The surface that this nanobody covers is built around a patch of β-strands, with the end of a helix and nearby loops at its edges. It belongs to a DUF4388 domain-containing protein from unclassified Planctomycetota, and the sequence shown may be a single domain of that protein. All structures and binding effects here are computed, not measured.

Target sequence: MPTLTRTAPALALDTEALYDLLMTAQTADKVTLLFRDGRILTGALLFNHFKGTGRLINVEEESSLDFAIGELRDVKL

Starting nanobody: QLQLVESGGGLVQAGGSMRLSCAASRNIIGLNMGWHRQAPGKQRELVAKILLIGTRYADSVKGRFTISRDNTKNTVYLQMNSLKVEDTAVYYCAAGDPESFKFYWGQGTQVTVSS

The two are predicted to dock like this:
Amino acid sequence: MPTLTRTAPALALDTEALYDLLMTAQTADKVTLLFRDGRILTGALLFNHFKGTGRLINVEEESSLDFAIGELRDVKL
Amino acid sequence: QLQLVESGGGLVQAGGSMRLSCAASRNIIGLNMGWHRQAPGKQRELVAKILLIGTRYADSVKGRFTISRDNTKNTVYLQMNSLKVEDTAVYYCAAGDPESFKFYWGQGTQVTVSS
């Protein structure tokens, strides 16, 4: 986990916009999550819209990451 | 825990049809259900998924394959029509639980499409 890859902050979408994107992303094959800390991760999405939490799953690498909507700045389908 | 058992695979000629079934060991309402496949030497890929809010198909199967579910039987189906040799693969049933974040796989069923 390189500490030298810190990027300048990009404009974060507000929570309502992120919520709408995540609701749409549930049917997508893969979703790219852009985190406020600069991480960019792609995988299959499980989203609990009630709690505003999710899990991003990389099936090929058998890995996963749990997240809360507040950790994100953007969602790309 | 959730167990998934696929059935219905086998040998079929190109242009033919086949229906796969996936029996779940418990209620599947609210689960993200889907079918994936893996051809020899290739990575596993999504074929179709069905959620409460909608369905999705891989581009290569749109118009030929239909995913459906029968919640009273805890079963998900994949109807495969107009089969092609390139559809030859092991087909896996999958379930994702948005509450527990657990993901489950079946054992797979072989589909072989001959020309």

Residues are numbered sequentially along each chain, not by an antibody scheme. At the start, the binder's CDR3 loop lies on the strands. Its Phe101 rests against target Leu46, Asn48, Thr53, Gly54 and Arg55 and makes a backbone hydrogen bond to that arginine, while its Phe103 meets target Ile57. In CDR2, Lys49 hydrogen-bonds to the backbone of target Gln26 and Ala28, and the binder's Leu51, Ile53 and Arg56 gather around the same helix end. From the framework, Leu46 touches target Asp29 and Trp105 touches target Val59.

Every substitution is in the binder, and each mutant is compared with the parent sequence, meaning the best design so far.

For the Phe101→Trp mutant, the interface is predicted to bind far worse. The phenyl ring sits closely against the target's strands, whereas the tryptophan version cannot be placed reliably on the target. The larger indole probably needs more room than this site offers, and the parent sequence keeps phenylalanine.

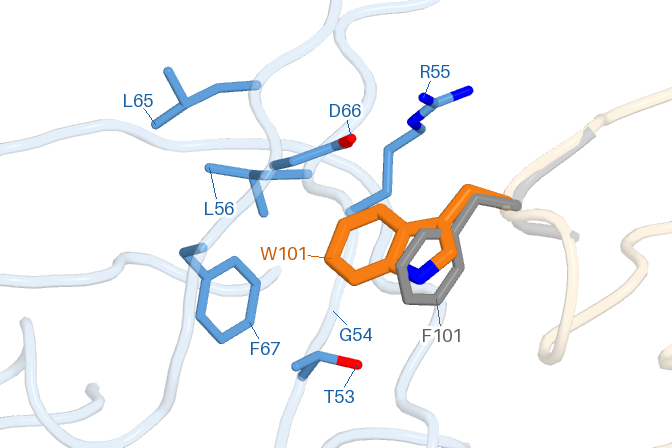
Phe101→Trp is overlaid on the parent's pose, with the old side chain in gray, the new one in orange and target residues, including Thr53, Gly54 and Arg55, in blue. These views use one predicted model apiece and draw its polar contacts as dashes; the discussion ignores those that don't recur across predictions.

Computed affinity after Gly96→Ile is greatly reduced. This CDR3 glycine only grazes target Leu46, and with isoleucine there, no dependable binding arrangement emerges. A faint contact need not mean there is space to fill: glycine may allow a close approach or a backbone shape that a branched side chain prevents.

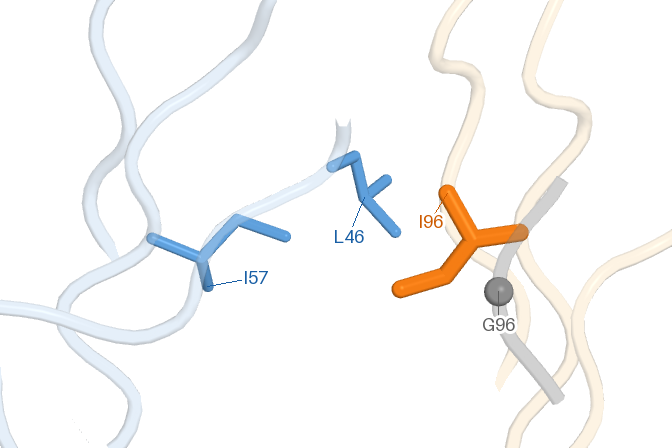
Gly96→Ile is shown beside target Leu46 and Ile57.

With Gly96→Phe in place, the binder is expected to fall far short of the parent sequence. An aromatic ring could in principle suit the nearby target Leu46, but the complex again becomes uncertain. Since two differently shaped hydrophobic groups fare alike, position 96 seems intolerant of bulk, and glycine stays.

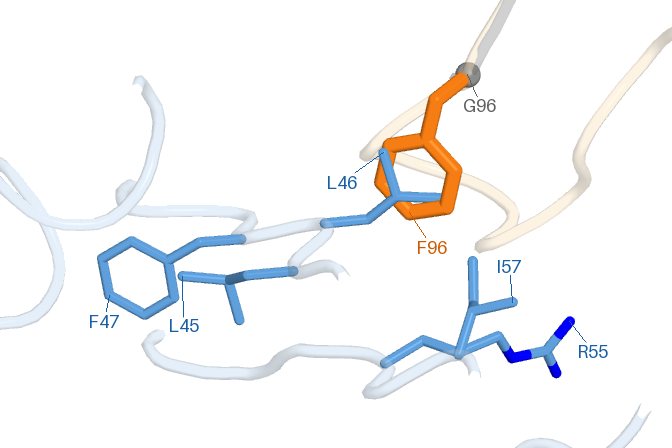
Gly96→Phe is overlaid on the parent's pose, near target Leu45, Leu46, Phe47, Arg55 and Ile57.

The Phe101→Leu mutant is predicted to bind better. Leucine keeps the packing against target Leu46, Gly54 and Arg55, along with the backbone hydrogen bond, but gives up Asn48 and Thr53. Elsewhere, binder Glu99 gains a backbone hydrogen bond to target Asn48 and binder Phe103 reaches target Leu46, while binder Ile53 loses target Gln26. The smaller side chain may let the rest of CDR3 settle closer to the strands. This mutant becomes the parent sequence.

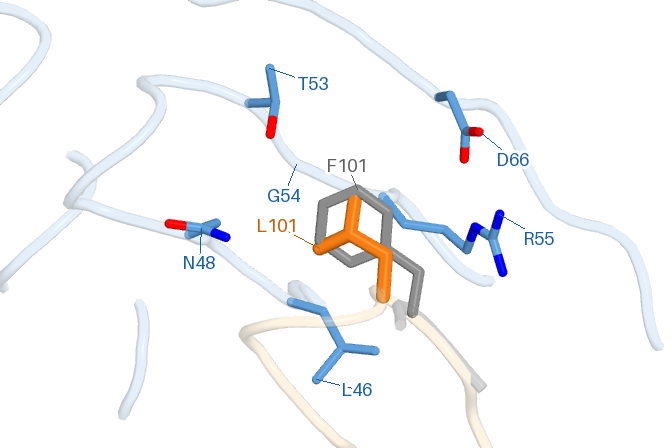
Phe101→Leu is shown among target Leu46, Asn48, Thr53, Gly54 and Arg55.

Modelled affinity after the combination of Ile53→Leu, Ser100→Thr, Leu101→Phe and Phe103→Leu is sharply reduced. Binder residue 53 shifts from target Thr27 to Met23, and Thr100 brushes target Arg55 where serine had no lasting contact. Phe101 resumes its earlier contacts, and Leu103 holds target Ile57 but loses Leu46. The hydrogen bond from binder Glu99 also disappears, as does the packing of binder Gln43 on target Glu60 and of binder Arg56 on target Ala28. Undoing Leu101 plausibly contributes, but the loss cannot be divided among the four substitutions, and none is kept.

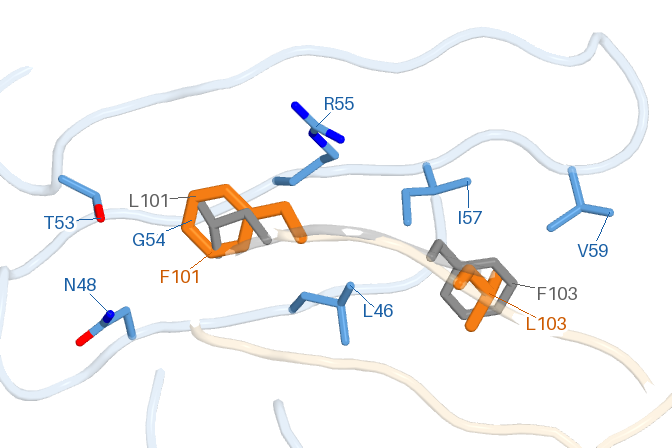
Leu101→Phe and Phe103→Leu are shown with target residues including Leu46, Asn48, Arg55 and Ile57.

Carrying Asn32→Ile, Asp97→Asn, Pro98→Val and Phe103→Ile, the binder is predicted to underperform the parent sequence by a wide margin. In the parent, Asn32 of CDR1 and Asp97 and Pro98 of CDR3 all skim the target around Leu46, while Phe103 presses on target Leu46 and Ile57. The mutant has no trustworthy placement. Losing proline's rigidity or phenylalanine's broad face could matter, but neither is tested alone here, and the set is dropped.

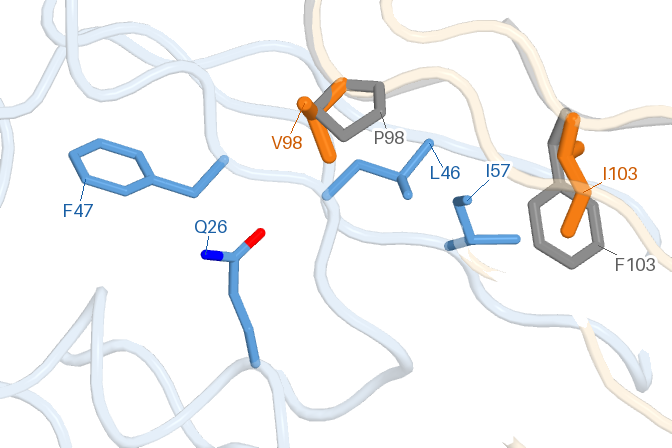
Pro98→Val and Phe103→Ile are shown with target Gln26, Leu46, Phe47 and Ile57.

For Leu101→Ile, the computed interface binds far worse. Leucine's fit against target Leu46, Gly54 and Arg55 gives way to an unresolved complex. The two residues are the same size, but isoleucine branches right beside the backbone, whereas leucine and phenylalanine branch one carbon farther out. That early branch may crowd the spot where the binder's backbone bonds to target Arg55.

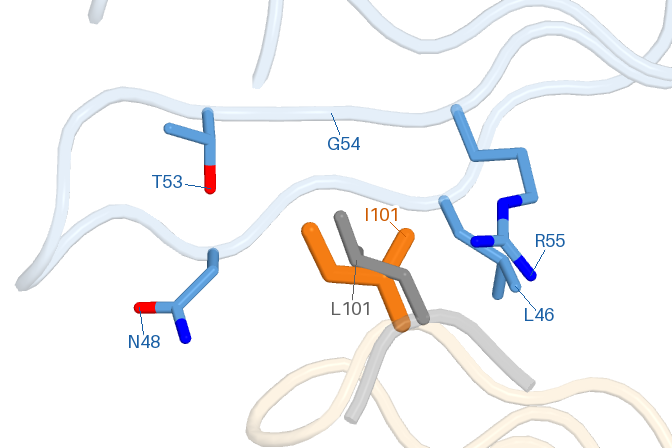
Leu101→Ile is shown against target Leu46, Asn48, Thr53, Gly54 and Arg55.

Predicted affinity after Arg56→Val is reduced. The long arginine in CDR2 lies along target Thr27 and Ala28, while valine reaches only Thr27. It appears to surrender contact without offering a polar group to the helix end in return, so the parent sequence stands.

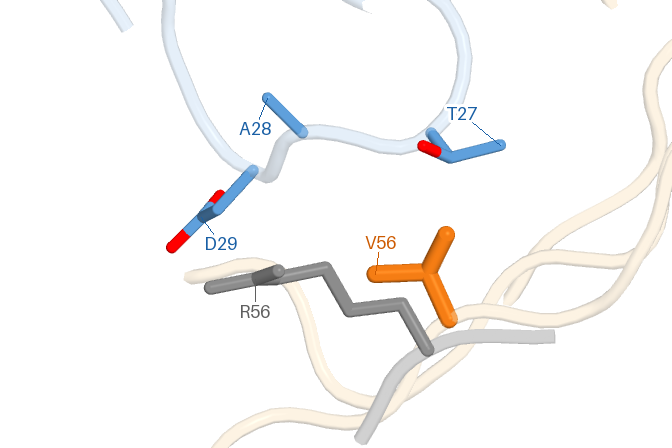
Arg56→Val is shown next to target Thr27, Ala28 and Asp29.

With Leu51→Asn, the binder is expected to trail far behind the parent sequence. Leucine leans on target Gln26, and the asparagine mutant finds no well-defined position on the target. Even a polar residue such as glutamine has a hydrocarbon stretch to pack against, and leucine probably covers it better than an amide, which is costly to remove from water.

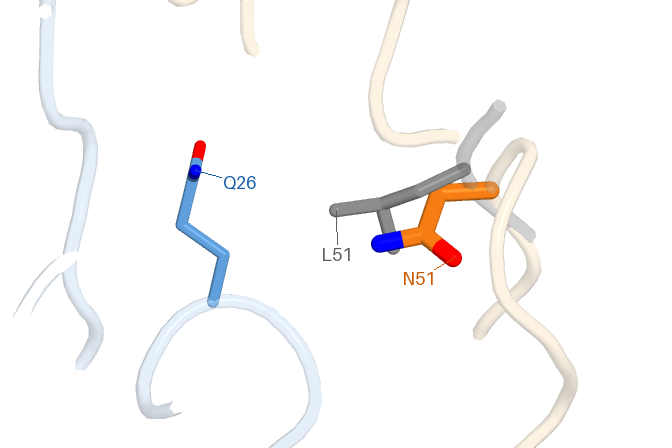
Leu51→Asn is shown beside target Gln26.

For the Lys102→Gly mutant, the interface is modelled as binding better. Both residues make only glancing contact with target Leu46 and Arg55, so the contacts do not explain the gain. Removing a positive charge near that arginine may help, or glycine may ease the loop's path between binder Leu101 and Phe103. Gly102 joins Leu101 in the parent sequence.

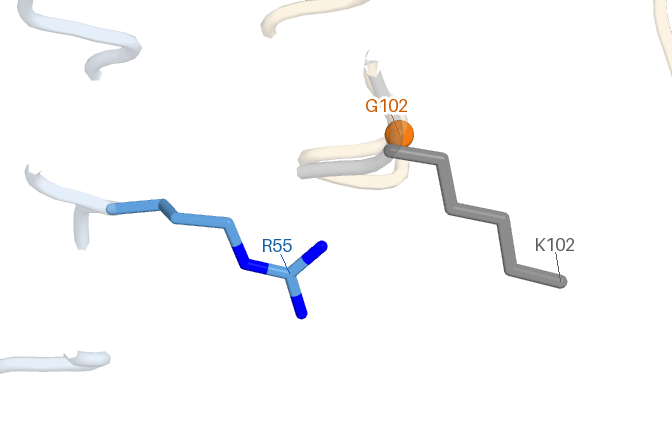
Lys102→Gly is shown near target Arg55.

Computed affinity after Leu101→Trp drops steeply. Where leucine nestles against target Leu46, Gly54 and Arg55, tryptophan leaves the binding mode undetermined. This repeats its earlier result, now with a flexible glycine next door, and strengthens the inference that the indole is too large.

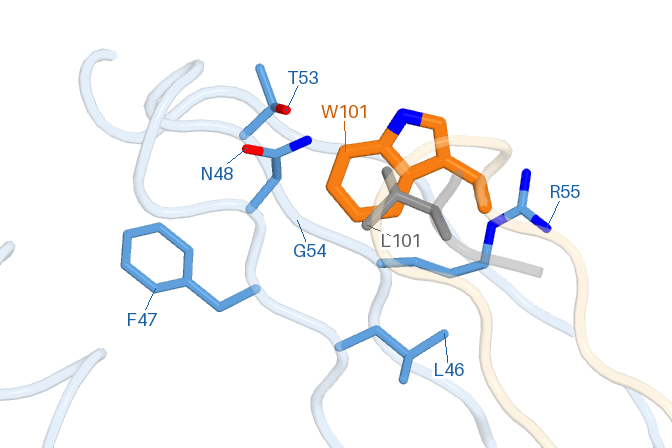
Leu101→Trp is shown with target residues including Leu46, Phe47, Gly54 and Arg55.

With Arg56→Asn in place, the binder is predicted to outbind the parent sequence. Arginine, which in this parent rests only on target Ala28, is exchanged for a residue that hydrogen-bonds to the backbone of target Thr27. Binder Leu51 also gains contact with Thr27. Helix ends often expose backbone groups that lack partners, and a short amide can satisfy one as valine's side chain cannot, which may explain their opposite outcomes. Asn56 is carried forward.

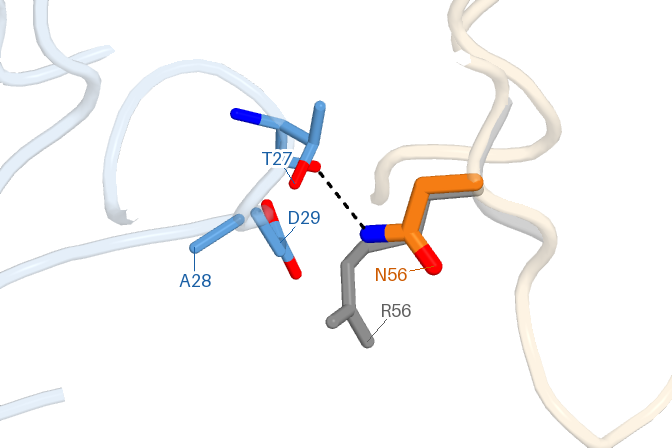
Arg56→Asn is shown next to target Thr27, Ala28 and Asp29.

The mutant combining Gly30→Asp, Leu52→Asn, Ile53→Thr and Thr55→Ile is computed to bind better. Binder position 30 in CDR1 and positions 52 and 55 in CDR2 have no persistent target contact before or after, and Thr53 merely brushes target Thr27, against which isoleucine packed. These contacts do not account for the improvement. An effect on loop shape is possible, though no single substitution can take the credit. All four enter the parent sequence.

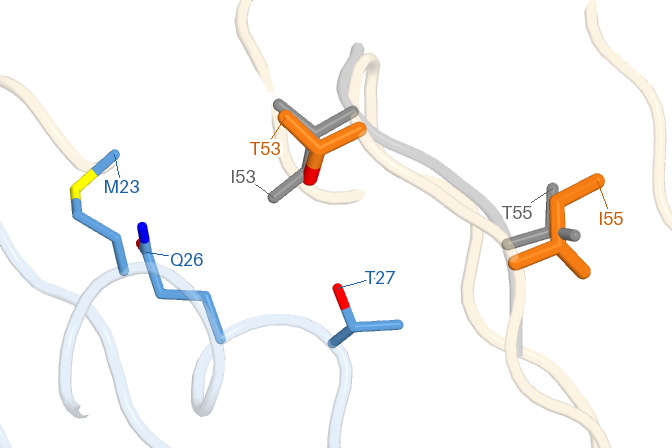
Ile53→Thr and Thr55→Ile are shown with target Met23, Gln26 and Thr27.

Expected affinity after Glu99→Arg is much lower. Glutamate makes a backbone hydrogen bond to target Asn48, and with arginine no credible complex is obtained. Since arginine has the same backbone groups, the cause presumably lies in the side chain. Its length, or the reversal of charge near target Lys51, could unsettle the loop. Glu99 stays.

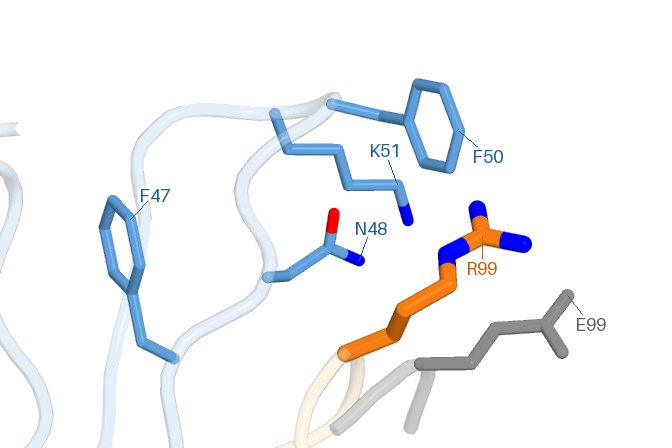
Glu99→Arg is overlaid on the parent's pose, near target Phe47, Asn48, Phe50 and Lys51.

With Leu51→Ser, the binder is predicted to underperform the parent sequence. Leucine now spans target Gln26 and Thr27, whereas serine keeps only a faint touch on Thr27. Together with the asparagine result, this suggests that the position needs a nonpolar side chain with enough reach to cover the helix end.

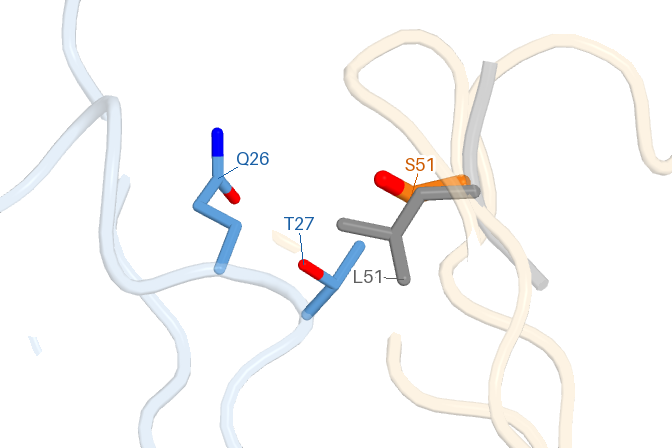
Leu51→Ser is shown beside target Gln26 and Thr27.

For Asp97→Ile, the modelled interface binds far worse. The aspartate hardly reaches target Leu46, yet its replacement leaves the binder's placement in doubt. So slight a contact does not explain so large a loss. Aspartate often braces loops through internal hydrogen bonds, and it may do so in CDR3.

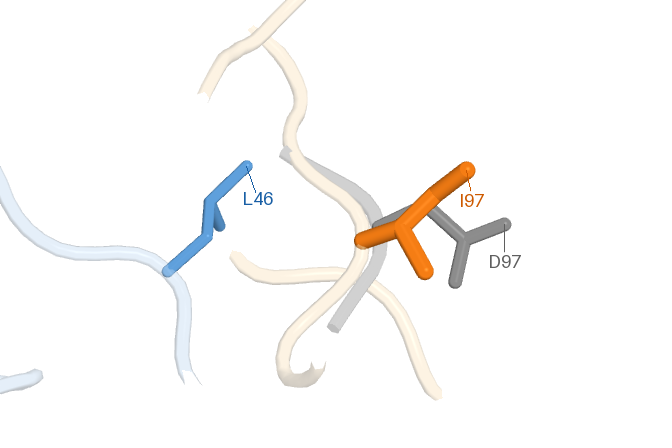
Asp97→Ile is overlaid on the parent's pose, near target Leu46.

Predicted affinity after Asp97→Tyr is also greatly reduced. The marginal contact with target Leu46 again gives way to a complex too uncertain to interpret. Both a branched aliphatic group and a hydroxyl-bearing ring do poorly, consistent with a need for aspartate's small size or charge, and the parent sequence is retained.

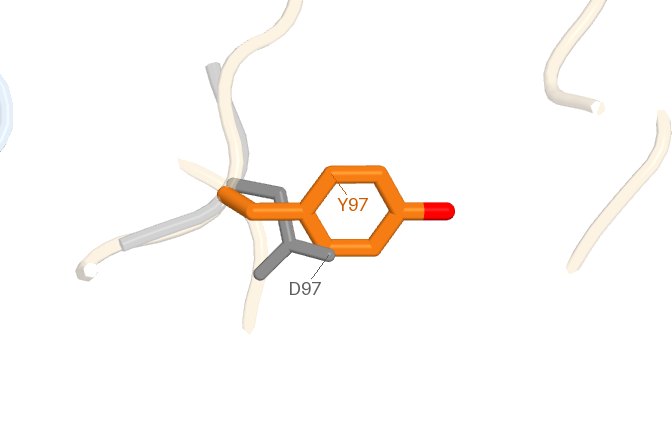
Asp97→Tyr is overlaid on the parent's pose, with no target residue close enough to be drawn.

The best design overall carries Gly30→Asp, Leu52→Asn, Ile53→Thr, Thr55→Ile, Arg56→Asn, Phe101→Leu and Lys102→Gly. It is predicted to bind far better than the starting nanobody, and its interface is modelled with confidence.

Final nanobody: QLQLVESGGGLVQAGGSMRLSCAASRNIIDLNMGWHRQAPGKQRELVAKILNTGINYADSVKGRFTISRDNTKNTVYLQMNSLKVEDTAVYYCAAGDPESLGFYWGQGTQVTVSS

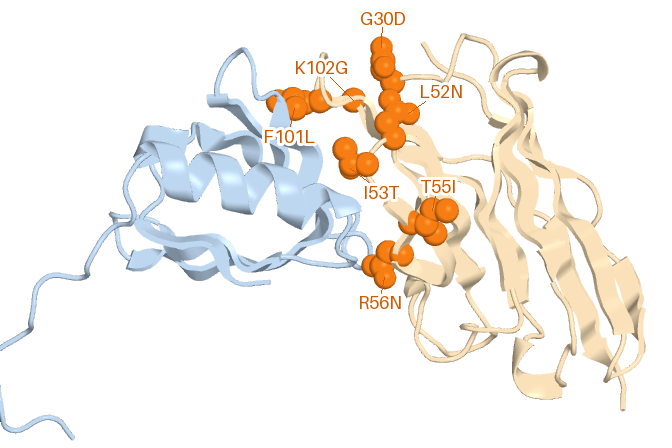
The whole final complex shows the target in pale blue and the binder in pale orange, with side chains that differ from the start as orange spheres.

On the target's strands, the predictions favor hydrophobic side chains of a particular shape. Leucine does best among those tried at binder position 101, where it finally contacts target Leu46, Phe47, Thr53, Gly54 and Arg55, while binder Phe103 covers target Leu46 and Ile57. Backbone hydrogen bonds from binder Glu99 and Leu101 to target Asn48 and Arg55 accompany this packing, and glycine is preferred to lysine at 102.

At the helix end, they favor a nonpolar Leu51 over target Gln26 and Thr27, with the binder's polar Lys49 and Asn56 bonding to the target backbone. The framework completes the rim, with Gln43 on target Glu60, Arg44 and Trp105 on target Val59, and Leu46 on target Asp29, although neither these positions nor Lys49 are varied.

In the binder, the predictions argue against tryptophan or isoleucine at 101, bulk at 96, small polar residues at 51, valine at 56, arginine at 99 and large hydrophobic replacements for Asp97. They favor preserving Gly96 and Asp97 in particular, even though these residues scarcely meet the target.